# Substitutions in a nanobody modelled against a fructose-specific IIB protein

The target was the PTS system fructose-specific IIB component from Bacillota.

Target sequence: MKILAVTSCPAGVAHTFMAAEAIEKAAKNAGVAIKVETQGALGIENRIGPDDIKGAAAVVLTNDIPIRERERFNSLKIFNVSSTAMIKSAPKIIEAIEEKI

Starting nanobody, numbered sequentially along the chain: QVQLQESGGGLVQAGGSLRLSCAASGSTSSIVATGWYRQAPGKEREFVAAIFRSGITHYADSVKGRFTISRDNAKNTVYLQMNSLKPEDTAVYYCAVVNADSPDRVYWGQGTQVTVSS

Computed backbone of the complex, before any changes:
């Protein structure tokens, strides 16, 4: 199973990367393939492309602020979470996604 | 709070290799991620590679398989091993860090020139 994630945090660049690290580590520990794009002060990094979307079961988006180019994900099941929840509860988020798909 | 010094740039023939270093000093214990960025004349800065505190790495598609980012925690130094260099890799390479203590700030080095001749 492969999932996608996009992180964008208004509190700062560090929180954007902390959320990305947390969800990527949680997915790896659960044996779930993941690609995480960050959208922060450094711009869009690790960009999710069309080939990534074709192979994905779902996408997890931070919802503190609207992510850029959200229409890319209209064909996927979307899970919205706060960046704080992603940092603090990433394993639970991965577990919940696995149960629903 | 964080000072960065890049080194290791220079002139190299296409197909060659270089290893860049980014030595960090100051408040280094709170660093969340260290990255390499590059800027060619007349172009916007672009992402090259990053290493997170956990050891997770990300790469731009254009360098994947050719460049390797790594870290030596004892020296507070991040490396970029650049193999199979191409003329389009010619740029000033900057390291950047993000730390938890100043979460809205990016700390930049002064840059090191990499020139790849054909």
């Amino acid at each position: 199973m492969k999932i996608l994630a996009v992180t964008s945090c208004p509190a700062g660049v560090a929180h954007t990367f902390m959320a990305a690290e947390a969800i990527e580590k949680a997915a790896k520990n659960a044996g779930v393939a993941i690609k995480v794009e960050t959208q922060g002060a450094l711009g869009i990094e690790n960009r999710i492309g069309p080939d990534d979307i074709k192979g994905a079961a779902a996408v997890v988006l931070t919802n503190d602020i609207p992510i850029r180019e959200r229409e890319r994900f209209n064909s996927l099941k979307i899970f919205n979470v706060s960046s704080t929840a992603m940092i603090k509860s990433a394993p639970k988020i991965i577990e919940a996604i696995e149960e629903k798909i | 709070q964080v000072q960065l010094q890049e080194s290791g740039g220079g002139l190299v023939q296409a197909g060659g290799s270089l290893r860049l270093s980014c030595a960090a000093s100051g408040s280094t214990s709170s660093i969340v991620a260290t990255g390499w960025y590059r800027q060619a004349p007349g172009k916007e800065r672009e992402f090259v590679a990053a290493i997170f505190r956990s050891g997770i790495t990300h790469y731009a598609d254009s360098v994947k398989g050719r460049f390797t980012i790594s870290r030596d925690n004892a020296k507070n130094t991040v490396y970029l091993q650049m193999n199979s260099l191409k003329p389009e890799d010619t740029a000033v390479y900057y390291c950047a860090v993000v730390n938890a203590d100043s979460p809205d700030r990016v700390y930049w080095g002064q840059g090191t020139q990499v020139t790849v001749s054909s």

All structures and outcomes here were computed predictions, untested by experiment.

## 1. p.Ser54Ala/p.Pro103Leu

The mutant p.Ser54Ala/p.Pro103Leu was strongly disfavored by the calculation relative to the starting design, which remained the current lead. Ser54, in the binder's CDR2 loop, had rested against the target's helical Glu21 and hydrogen-bonded to it through both backbone and side chain. Pro103, in CDR3, had made backbone hydrogen bonds with target Val13 and Ala14 and touched His15. Alanine lacks serine's hydroxyl and leucine lacks proline's rigidity, but the mutant could not be placed reliably, so neither effect could be traced.

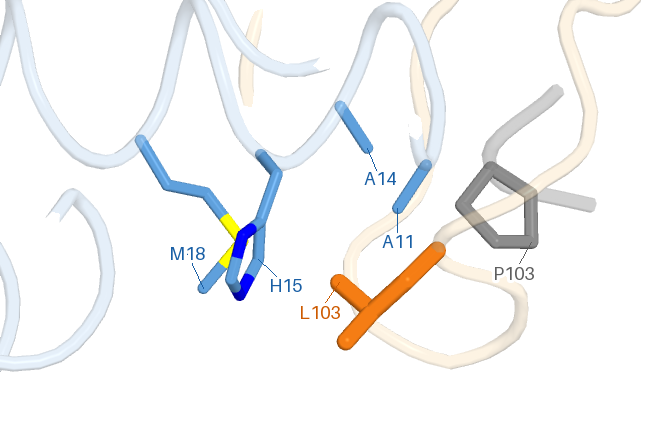
The p.Pro103Leu substitution near target Ala11, Ala14, His15 and Met18, with the old side chain gray, the new one orange and target residues blue. Throughout, dashed lines are the polar contacts of just the one model drawn; only those that persist from model to model count as bonds in the text.

## 2. p.Phe52His/p.Val98Ile

With p.Phe52His/p.Val98Ile, the modelled interface deteriorated sharply. In the current lead, Phe52 of CDR2 lay against target Phe17 and Glu21, while Val98 of CDR3 met a hydrophobic patch formed by target Val13, Ala14 and Phe17. Both substitutions thus changed neighbors of the same target ring, one becoming more polar and the other larger. No dependable binding mode emerged to show which mattered.

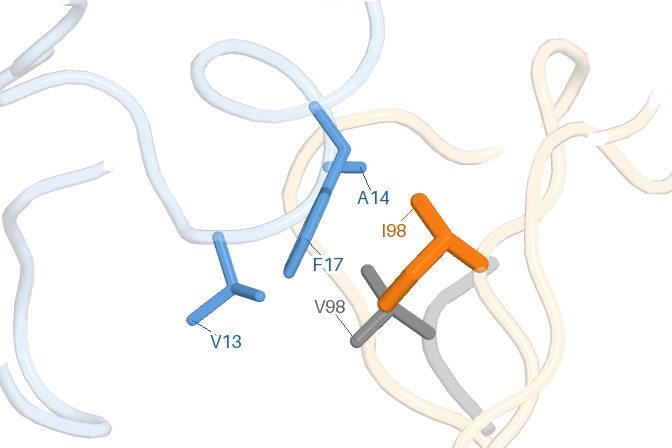
The p.Val98Ile substitution beside target Val13, Ala14 and Phe17.

## 3. p.Phe52Leu/p.Ile56Thr

The pair p.Phe52Leu/p.Ile56Thr was far inferior by the score. Leucine kept binder position 52 hydrophobic but removed its flat aromatic face. Threonine shortened Ile56, a CDR2 residue that had leaned on Glu24 and Lys25 of the target helix. Reduced nonpolar coverage of that helix was a plausible cause, although the mutant's position was too uncertain to confirm it.

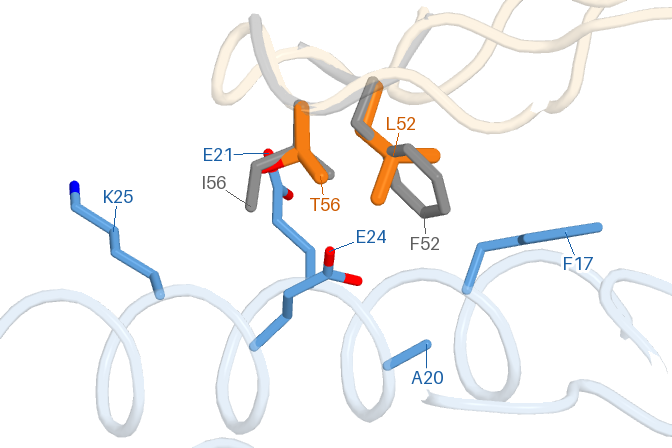
The p.Phe52Leu/p.Ile56Thr mutant laid onto the earlier design's pose, with target Phe17, Ala20, Glu21, Glu24 and Lys25.

## 4. p.His58Asn/p.Pro103Glu

The calculation heavily disfavored p.His58Asn/p.Pro103Glu. His58 in CDR2 had hydrogen-bonded to target Glu24 and touched the target loop residue Asn46. Asparagine can also donate hydrogen bonds but has less reach, while glutamate at binder position 103 put a flexible acid near the target's nonpolar Val13 and Ala14. The model found no convincing arrangement for the complex.

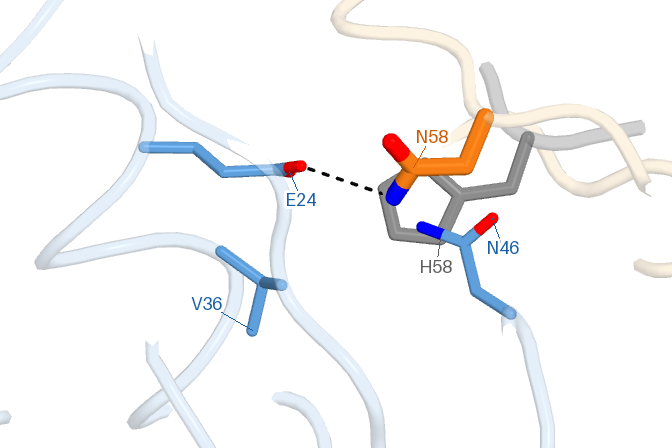
The p.His58Asn substitution among target Glu24, Val36 and Asn46.

## 5. p.Phe52Asp/p.Val98Thr

A large deterioration of the modelled interface followed p.Phe52Asp/p.Val98Thr. Aspartate replaced the binder's aromatic ring with a negative charge where it had faced the target's acidic Glu21. Threonine kept valine's shape but brought a hydroxyl to the hydrophobic patch around target Phe17. Charge repulsion and burial of a polar group could both have contributed, but there was no trustworthy pose to inspect.

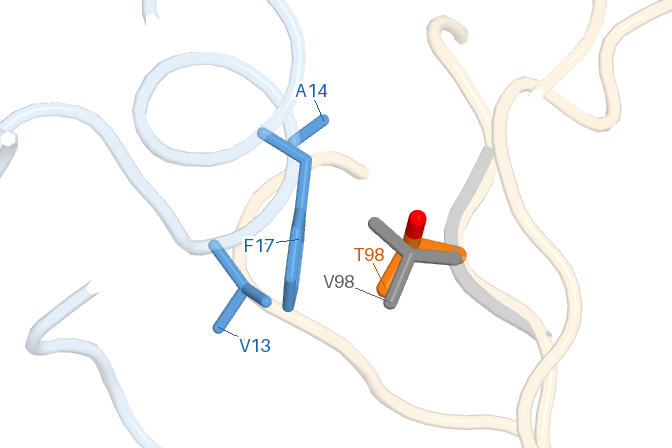
The p.Val98Thr substitution laid onto the earlier design's pose, with target Val13, Ala14 and Phe17.

## 6. p.Val32Ala/p.Tyr59Asp

The mutant p.Val32Ala/p.Tyr59Asp was inferior by the score. Val32 in CDR1 had nestled against target Phe17 and Met18, whereas the smaller alanine only grazed Met18 and Glu21. Binder position 59, in CDR2, brushed target Asn46 as either tyrosine or aspartate. The binder's Arg53 gained a backbone hydrogen bond to target Glu21, which apparently did not make up for the thinner hydrophobic packing.

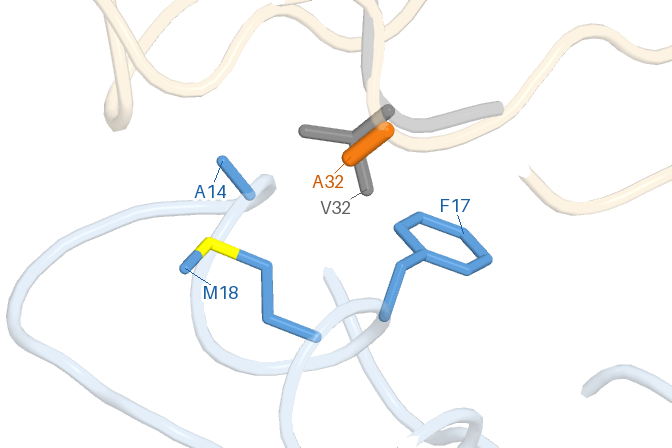
The p.Val32Ala substitution facing target Ala14, Phe17 and Met18.

## 7. p.Ala33Lys/p.Thr34Val

The mutant p.Ala33Lys/p.Thr34Val was strongly favored by the calculation and became the current lead. Neither of these CDR1 positions had made consistent contact with the target. Lys33 now lay along target Phe17 and formed a salt bridge with Glu45 in a target loop. Lysine suits such a spot because its hydrocarbon stem can cover a ring while its charged tip reaches an acid.

The binder's Val34 still made no steady contact, and Pro103 lost its packing against target His15. Lys33 was the likelier source of the gain, although the two substitutions were never tested apart.

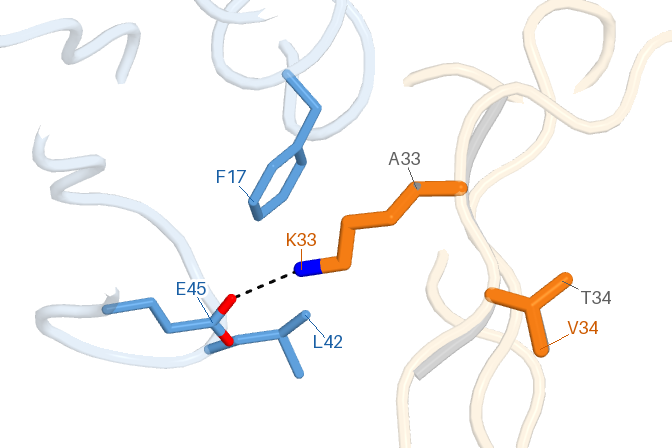
The p.Ala33Lys/p.Thr34Val substitutions with target Phe17, Leu42 and Glu45.

## 8. p.His58Ser/p.Val98Met

Against the new lead, p.His58Ser/p.Val98Met was markedly inferior by the score. Serine was probably too short to span target Glu24 and Asn46 as the binder's His58 had. Methionine replaced the compact Val98 with a long, flexible chain at the target's hydrophobic patch. These remained conjectures, because the nanobody no longer docked in a well-defined way.

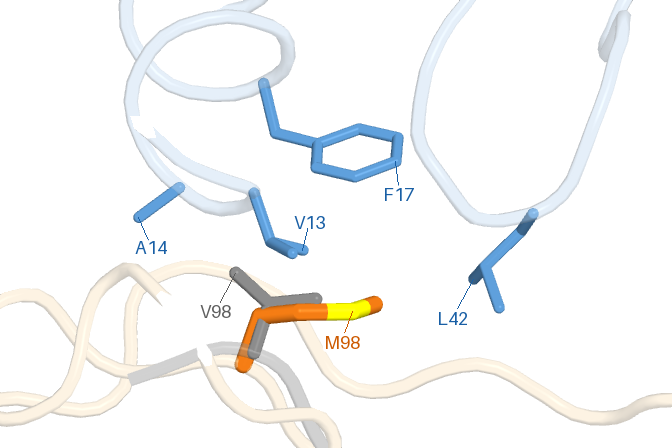
The p.Val98Met substitution near target Val13, Ala14, Phe17 and Leu42.

## 9. p.Lys33Pro/p.Arg53Ser

The modelled interface deteriorated severely with p.Lys33Pro/p.Arg53Ser, and no credible pose remained. Proline could supply neither the reach of the binder's Lys33 along target Phe17 nor its charge for Glu45, and it may have strained the backbone. Arg53 in CDR2 had bonded to target Glu21 through its backbone, which serine could in principle do too. Both substitutions, however, removed positive charge opposite an acidic surface.

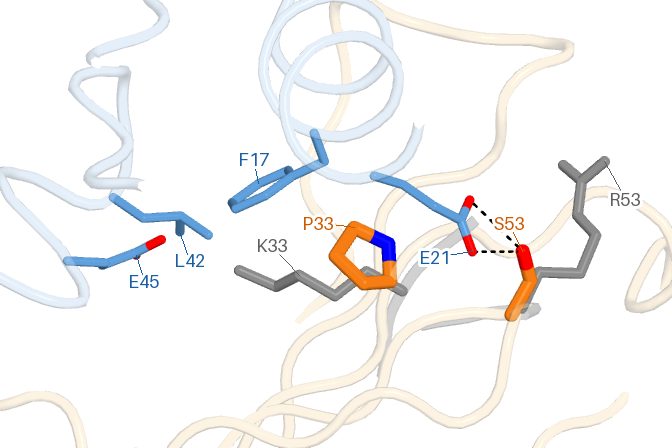
The p.Lys33Pro/p.Arg53Ser substitutions with target Phe17, Glu21, Leu42 and Glu45.

## 10. p.Phe52Arg/p.Ser54Ala

The combination p.Phe52Arg/p.Ser54Ala was disfavored by a wide margin. The binder's Arg52 gave up the packing on target Phe17 and Glu21, instead forming a salt bridge with Glu24 and a hydrogen bond to the backbone of the strand residue Val36. Binder Ala54 lost serine's hydrogen bonds to target Glu21, though Arg53 gained a salt bridge there.

The binder's Val32 also came away from target Phe17 and Met18, and its Ile56 from target Lys25. New charge pairs seemed a poor exchange for a close fit along the helix.

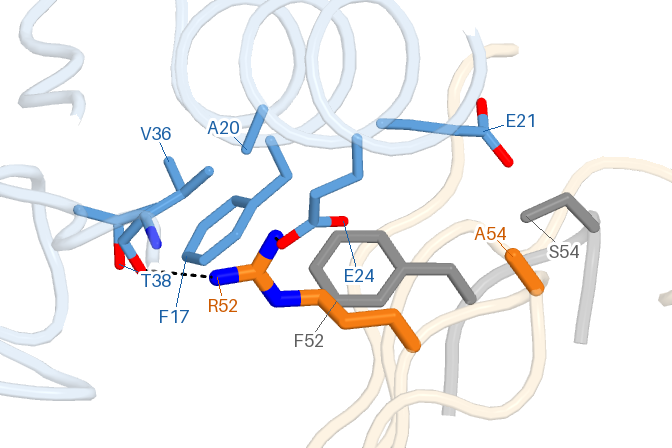
The p.Phe52Arg/p.Ser54Ala substitutions with target Phe17, Ala20, Glu21, Glu24, Val36 and Thr38.

## 11. p.Phe52Tyr/p.Ile56Val

The calculation disfavored p.Phe52Tyr/p.Ile56Val. The binder's Tyr52 preserved the ring contacts with target Phe17 and Glu21, but the shorter Val56 reached only target Glu24 and no longer Lys25. Binder Ser54 lost its side-chain hydrogen bond to target Glu21. These small losses appeared to outweigh a new salt bridge from binder Arg53 to target Glu21 and new packing of binder Ala100 on target Met18.

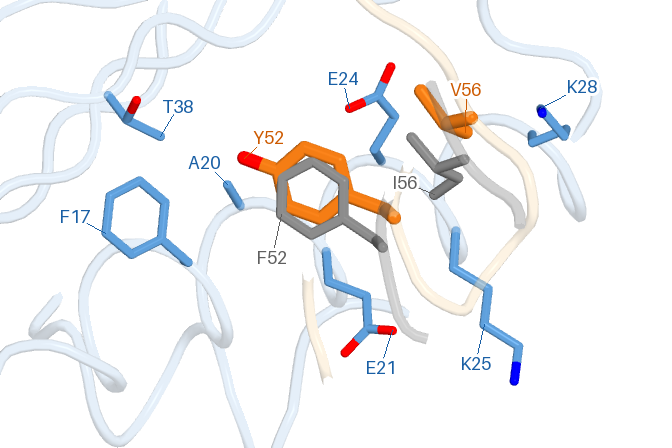
The p.Phe52Tyr/p.Ile56Val substitutions with target residues including Phe17, Glu21, Glu24, Lys25 and Lys28.

## 12. p.Phe52Thr/p.Ala100Thr

By the score, p.Phe52Thr/p.Ala100Thr was greatly inferior. The binder's Thr52 left target Phe17 and scarcely reached Glu21. In CDR3, Thr100 packed against target Met18, where alanine had only skimmed Ala14, and binder Arg53 gained a salt bridge to target Glu21. Meanwhile, binder His58 and Val106 lost their packing on target Asn46 and Val13, respectively. Removing the central ring had probably loosened the whole fit.

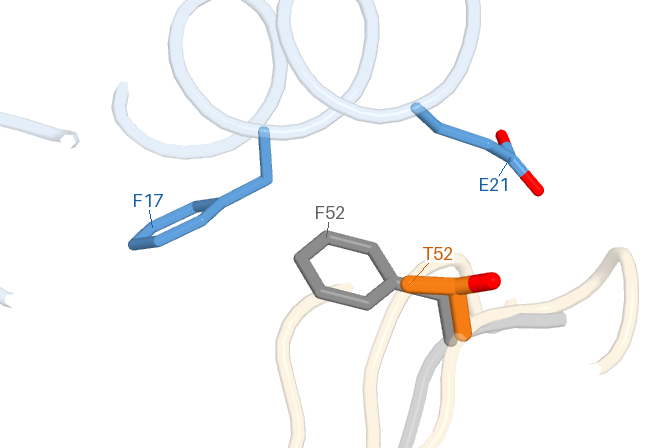
The p.Phe52Thr substitution opposite target Phe17 and Glu21.

## 13. p.His58Asn/p.Pro103Glu

Repeated on the lead carrying Lys33 and Val34, p.His58Asn/p.Pro103Glu again made the modelled interface deteriorate, though less steeply. This time the contacts could be read. Binder Asn58 stayed only marginally in touch with target Glu24 and Asn46, without histidine's hydrogen bond. Binder Glu103 lost the backbone bonds to target Val13 and Ala14, and Val106 left Val13.

In partial compensation, the binder's Asp104 touched target Gly12 and hydrogen-bonded to the Val13 backbone, while its Arg53 paired with target Glu21. The weakened contact at binder position 58 was a possible cause of the decline.

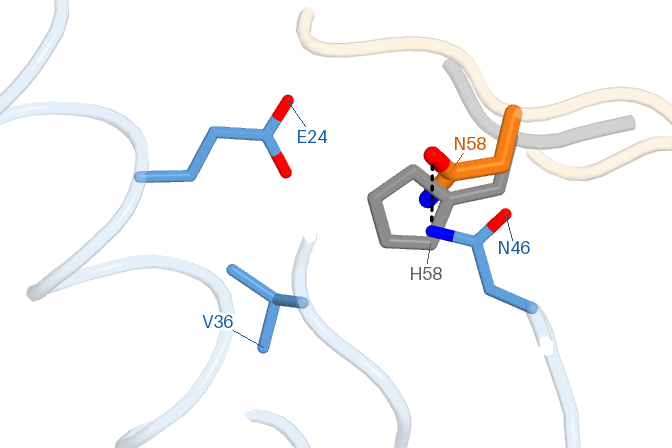
The p.His58Asn substitution with target Glu24, Val36 and Asn46.

## 14. p.Phe52Leu/p.Pro103Glu

The mutant p.Phe52Leu/p.Pro103Glu was heavily disfavored by the calculation. Binder Leu52 retained contact with target Glu21 but not Phe17, and binder Ile56 slipped off target Lys25. Glu103 again made no lasting contact, while its neighbor Asp104 touched target Gly12. The larger drop than in the preceding mutant, which shared Glu103, suggested that hydrophobicity alone could not replace the ring at binder position 52.

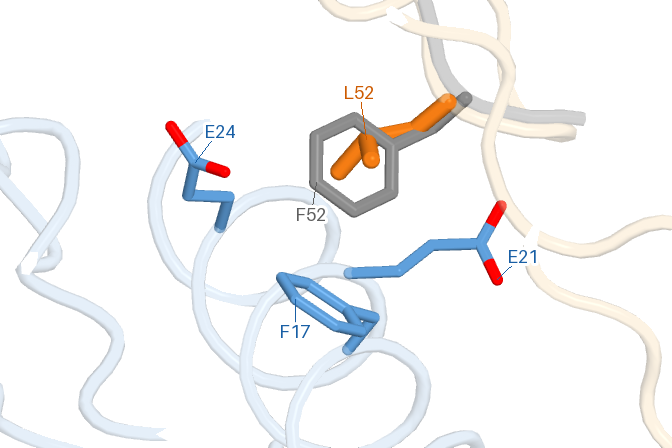
The p.Phe52Leu substitution near target Phe17, Glu21 and Glu24.

## 15. p.Arg53Lys/p.Ser54Arg

The modelled interface was essentially unchanged in quality with p.Arg53Lys/p.Ser54Arg, and the current lead was retained. Binder Lys53 kept the backbone hydrogen bond to target Glu21. Arg54 replaced serine's side-chain bond to that glutamate with a salt bridge, and it packed against and made backbone hydrogen bonds with both Glu21 and Lys25 of the target.

Binder Gly55 also bonded to target Glu21 and Ile56 reached target Lys28, while Val106 lost target Val13. This part of CDR2 accommodated a long basic residue, but the extra contacts brought no net gain.

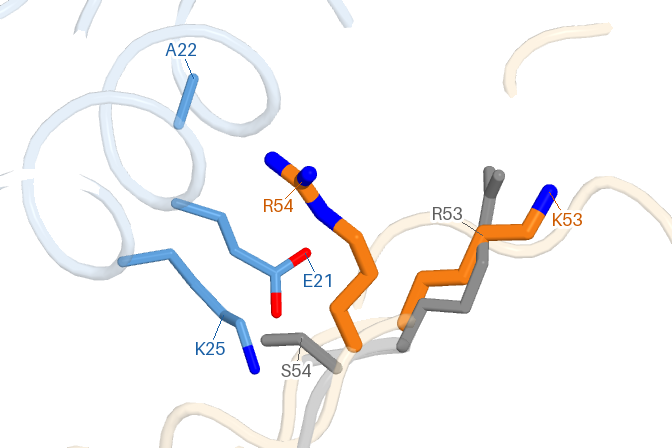
The p.Arg53Lys/p.Ser54Arg substitutions beside target Glu21, Ala22 and Lys25.

## 16. p.His58Tyr/p.Pro103Ile

The calculation rated p.His58Tyr/p.Pro103Ile about level with the current lead, which stayed in place. Like histidine, binder Tyr58 offered a ring with a hydrogen-bond donor. It kept the bond to target Glu24 and packed against both Glu24 and Asn46. Binder Ile103 held the backbone bond to target Val13 but not to Ala14. The binder's Arg53 gained a salt bridge to target Glu21, while its Ile56 and Val106 lost target Lys25 and Val13, respectively, so gains and losses may have cancelled.

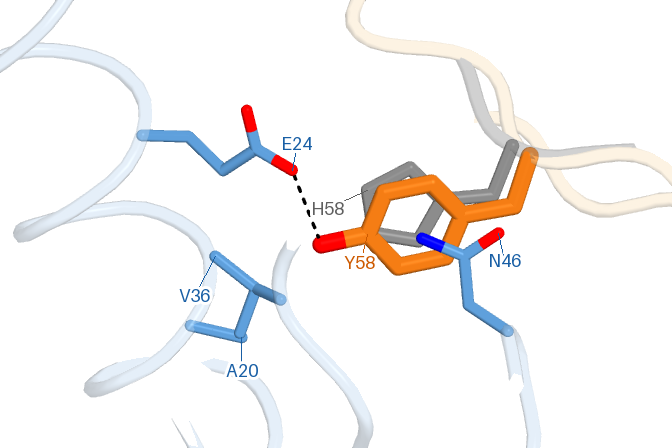
The p.His58Tyr substitution among target Ala20, Glu24, Val36 and Asn46.

## 17. p.Val98Trp/p.Asn99Leu

The pair p.Val98Trp/p.Asn99Leu proved inferior by the score. Binder Trp98 kept valine's contacts with target Val13, Ala14 and Phe17 and extended to Leu42, but the binder's Val106 lost both Val13 and Leu42. The large ring seemed to have displaced a neighbor instead of adding coverage. Binder position 99 only brushed target Ala14 before and after, and a salt bridge from binder Arg53 to target Glu21 again came without an overall benefit.

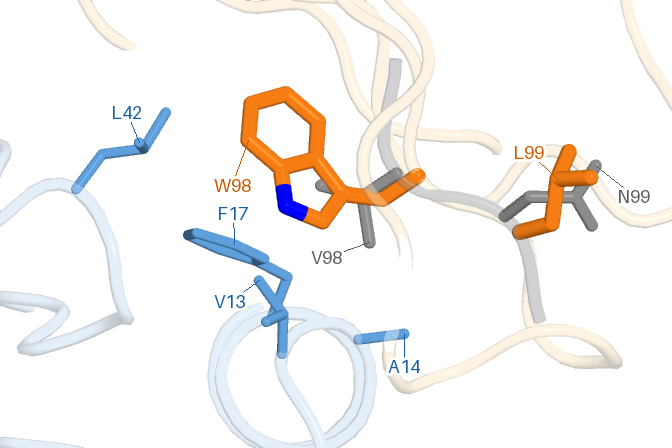
The p.Val98Trp/p.Asn99Leu substitutions with target Val13, Ala14, Phe17 and Leu42.

## 18. p.Arg53Lys/p.Pro103Ser

The modelled interface improved with p.Arg53Lys/p.Pro103Ser, and this mutant became the current lead. Binder Lys53 preserved the backbone hydrogen bond to target Glu21. Ser103 gave up proline's backbone bonds to target Val13 and Ala14 and made no steady contact, and binder Val106 also left Val13. The contacts therefore did not explain the gain, and neither substitution could be credited alone. The result did show that the bonds from binder position 103 were dispensable in the model.

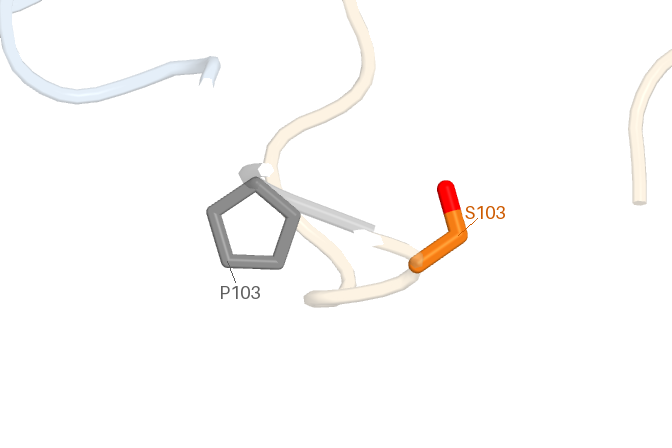
The p.Pro103Ser substitution with the old binder laid onto the new pose and no target residue close enough to be drawn.

## 19. p.Ser54Lys/p.Val98Lys

The mutant p.Ser54Lys/p.Val98Lys was far inferior by the score and lacked a reliable pose. Lysine at binder position 54 removed the hydroxyl that had bonded to target Glu21, although arginine had been tolerated there. Lysine at position 98 brought a charge to the nonpolar patch of target Val13, Ala14 and Phe17, making it the more likely source of trouble.

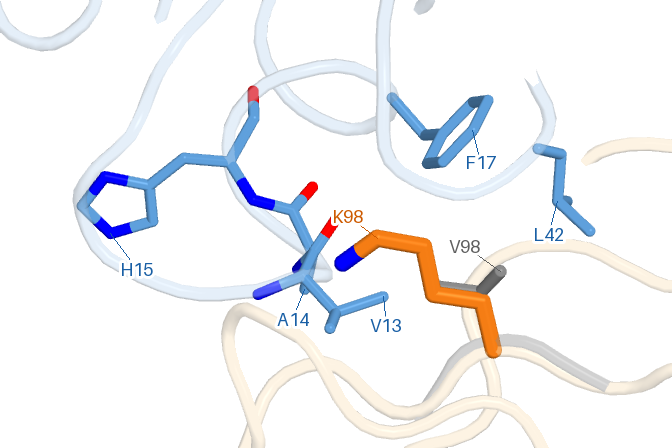
The p.Val98Lys substitution laid onto the earlier design's pose, with target Val13, Ala14, His15, Phe17 and Leu42.

## What the predictions favored

The best design was mutant 18, which carried p.Ala33Lys/p.Thr34Val/p.Arg53Lys/p.Pro103Ser. It was far superior to the start by the score, and its interface was predicted with confidence.

Final nanobody: QVQLQESGGGLVQAGGSLRLSCAASGSTSSIVKVGWYRQAPGKEREFVAAIFKSGITHYADSVKGRFTISRDNAKNTVYLQMNSLKPEDTAVYYCAVVNADSSDRVYWGQGTQVTVSS

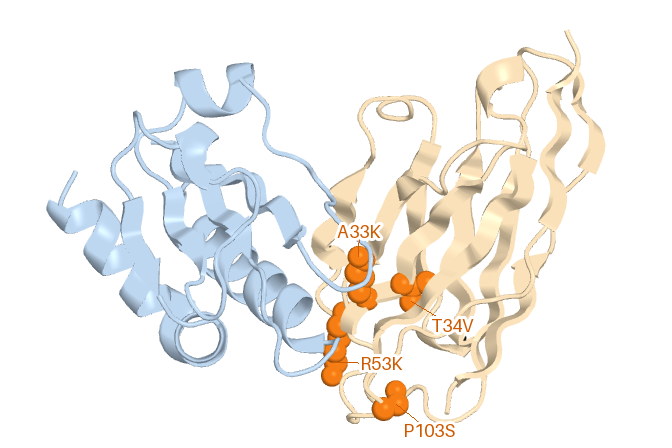
The whole final complex, with the target pale blue, the binder pale orange and side chains that differ from the start shown as orange spheres.

The predictions favored enclosing target Phe17 with the binder's Val32, Lys33, Phe52 and Val98. Every mutant that replaced Phe52 or Val98 lost ground, although each carried a second substitution. Position 52 appeared to need an aromatic ring, preferably phenylalanine, and position 98 was best left as valine. The binder's Val106 and framework residues Tyr37 and Trp108 added nonpolar cover over target Leu42.

Around this core, the calculation favored partners for the target's glutamates. Target Glu45 received a salt bridge from binder Lys33, a hydrogen bond from Tyr37 and packing from Phe47. Target Glu21 took hydrogen bonds from the backbone at binder positions 53 and 54 and from the Ser54 hydroxyl, for which arginine could stand in. Target Glu24 suited a hydrogen-bonding ring at binder position 58, histidine or tyrosine, with Ile56 covering both it and target Lys25. Binder position 103 needed no target contact, and one potentially repulsive pairing, binder Lys64 near target Lys35, remained untested.

The predictions argued against mutants that shrank binder residues 32, 52, 56 or 58, put polar or charged groups at 52 or 98, or crowded Val106. A salt bridge accompanied a large gain when it was added to intact packing around target Phe17, but salt bridges did not make up for losing that packing.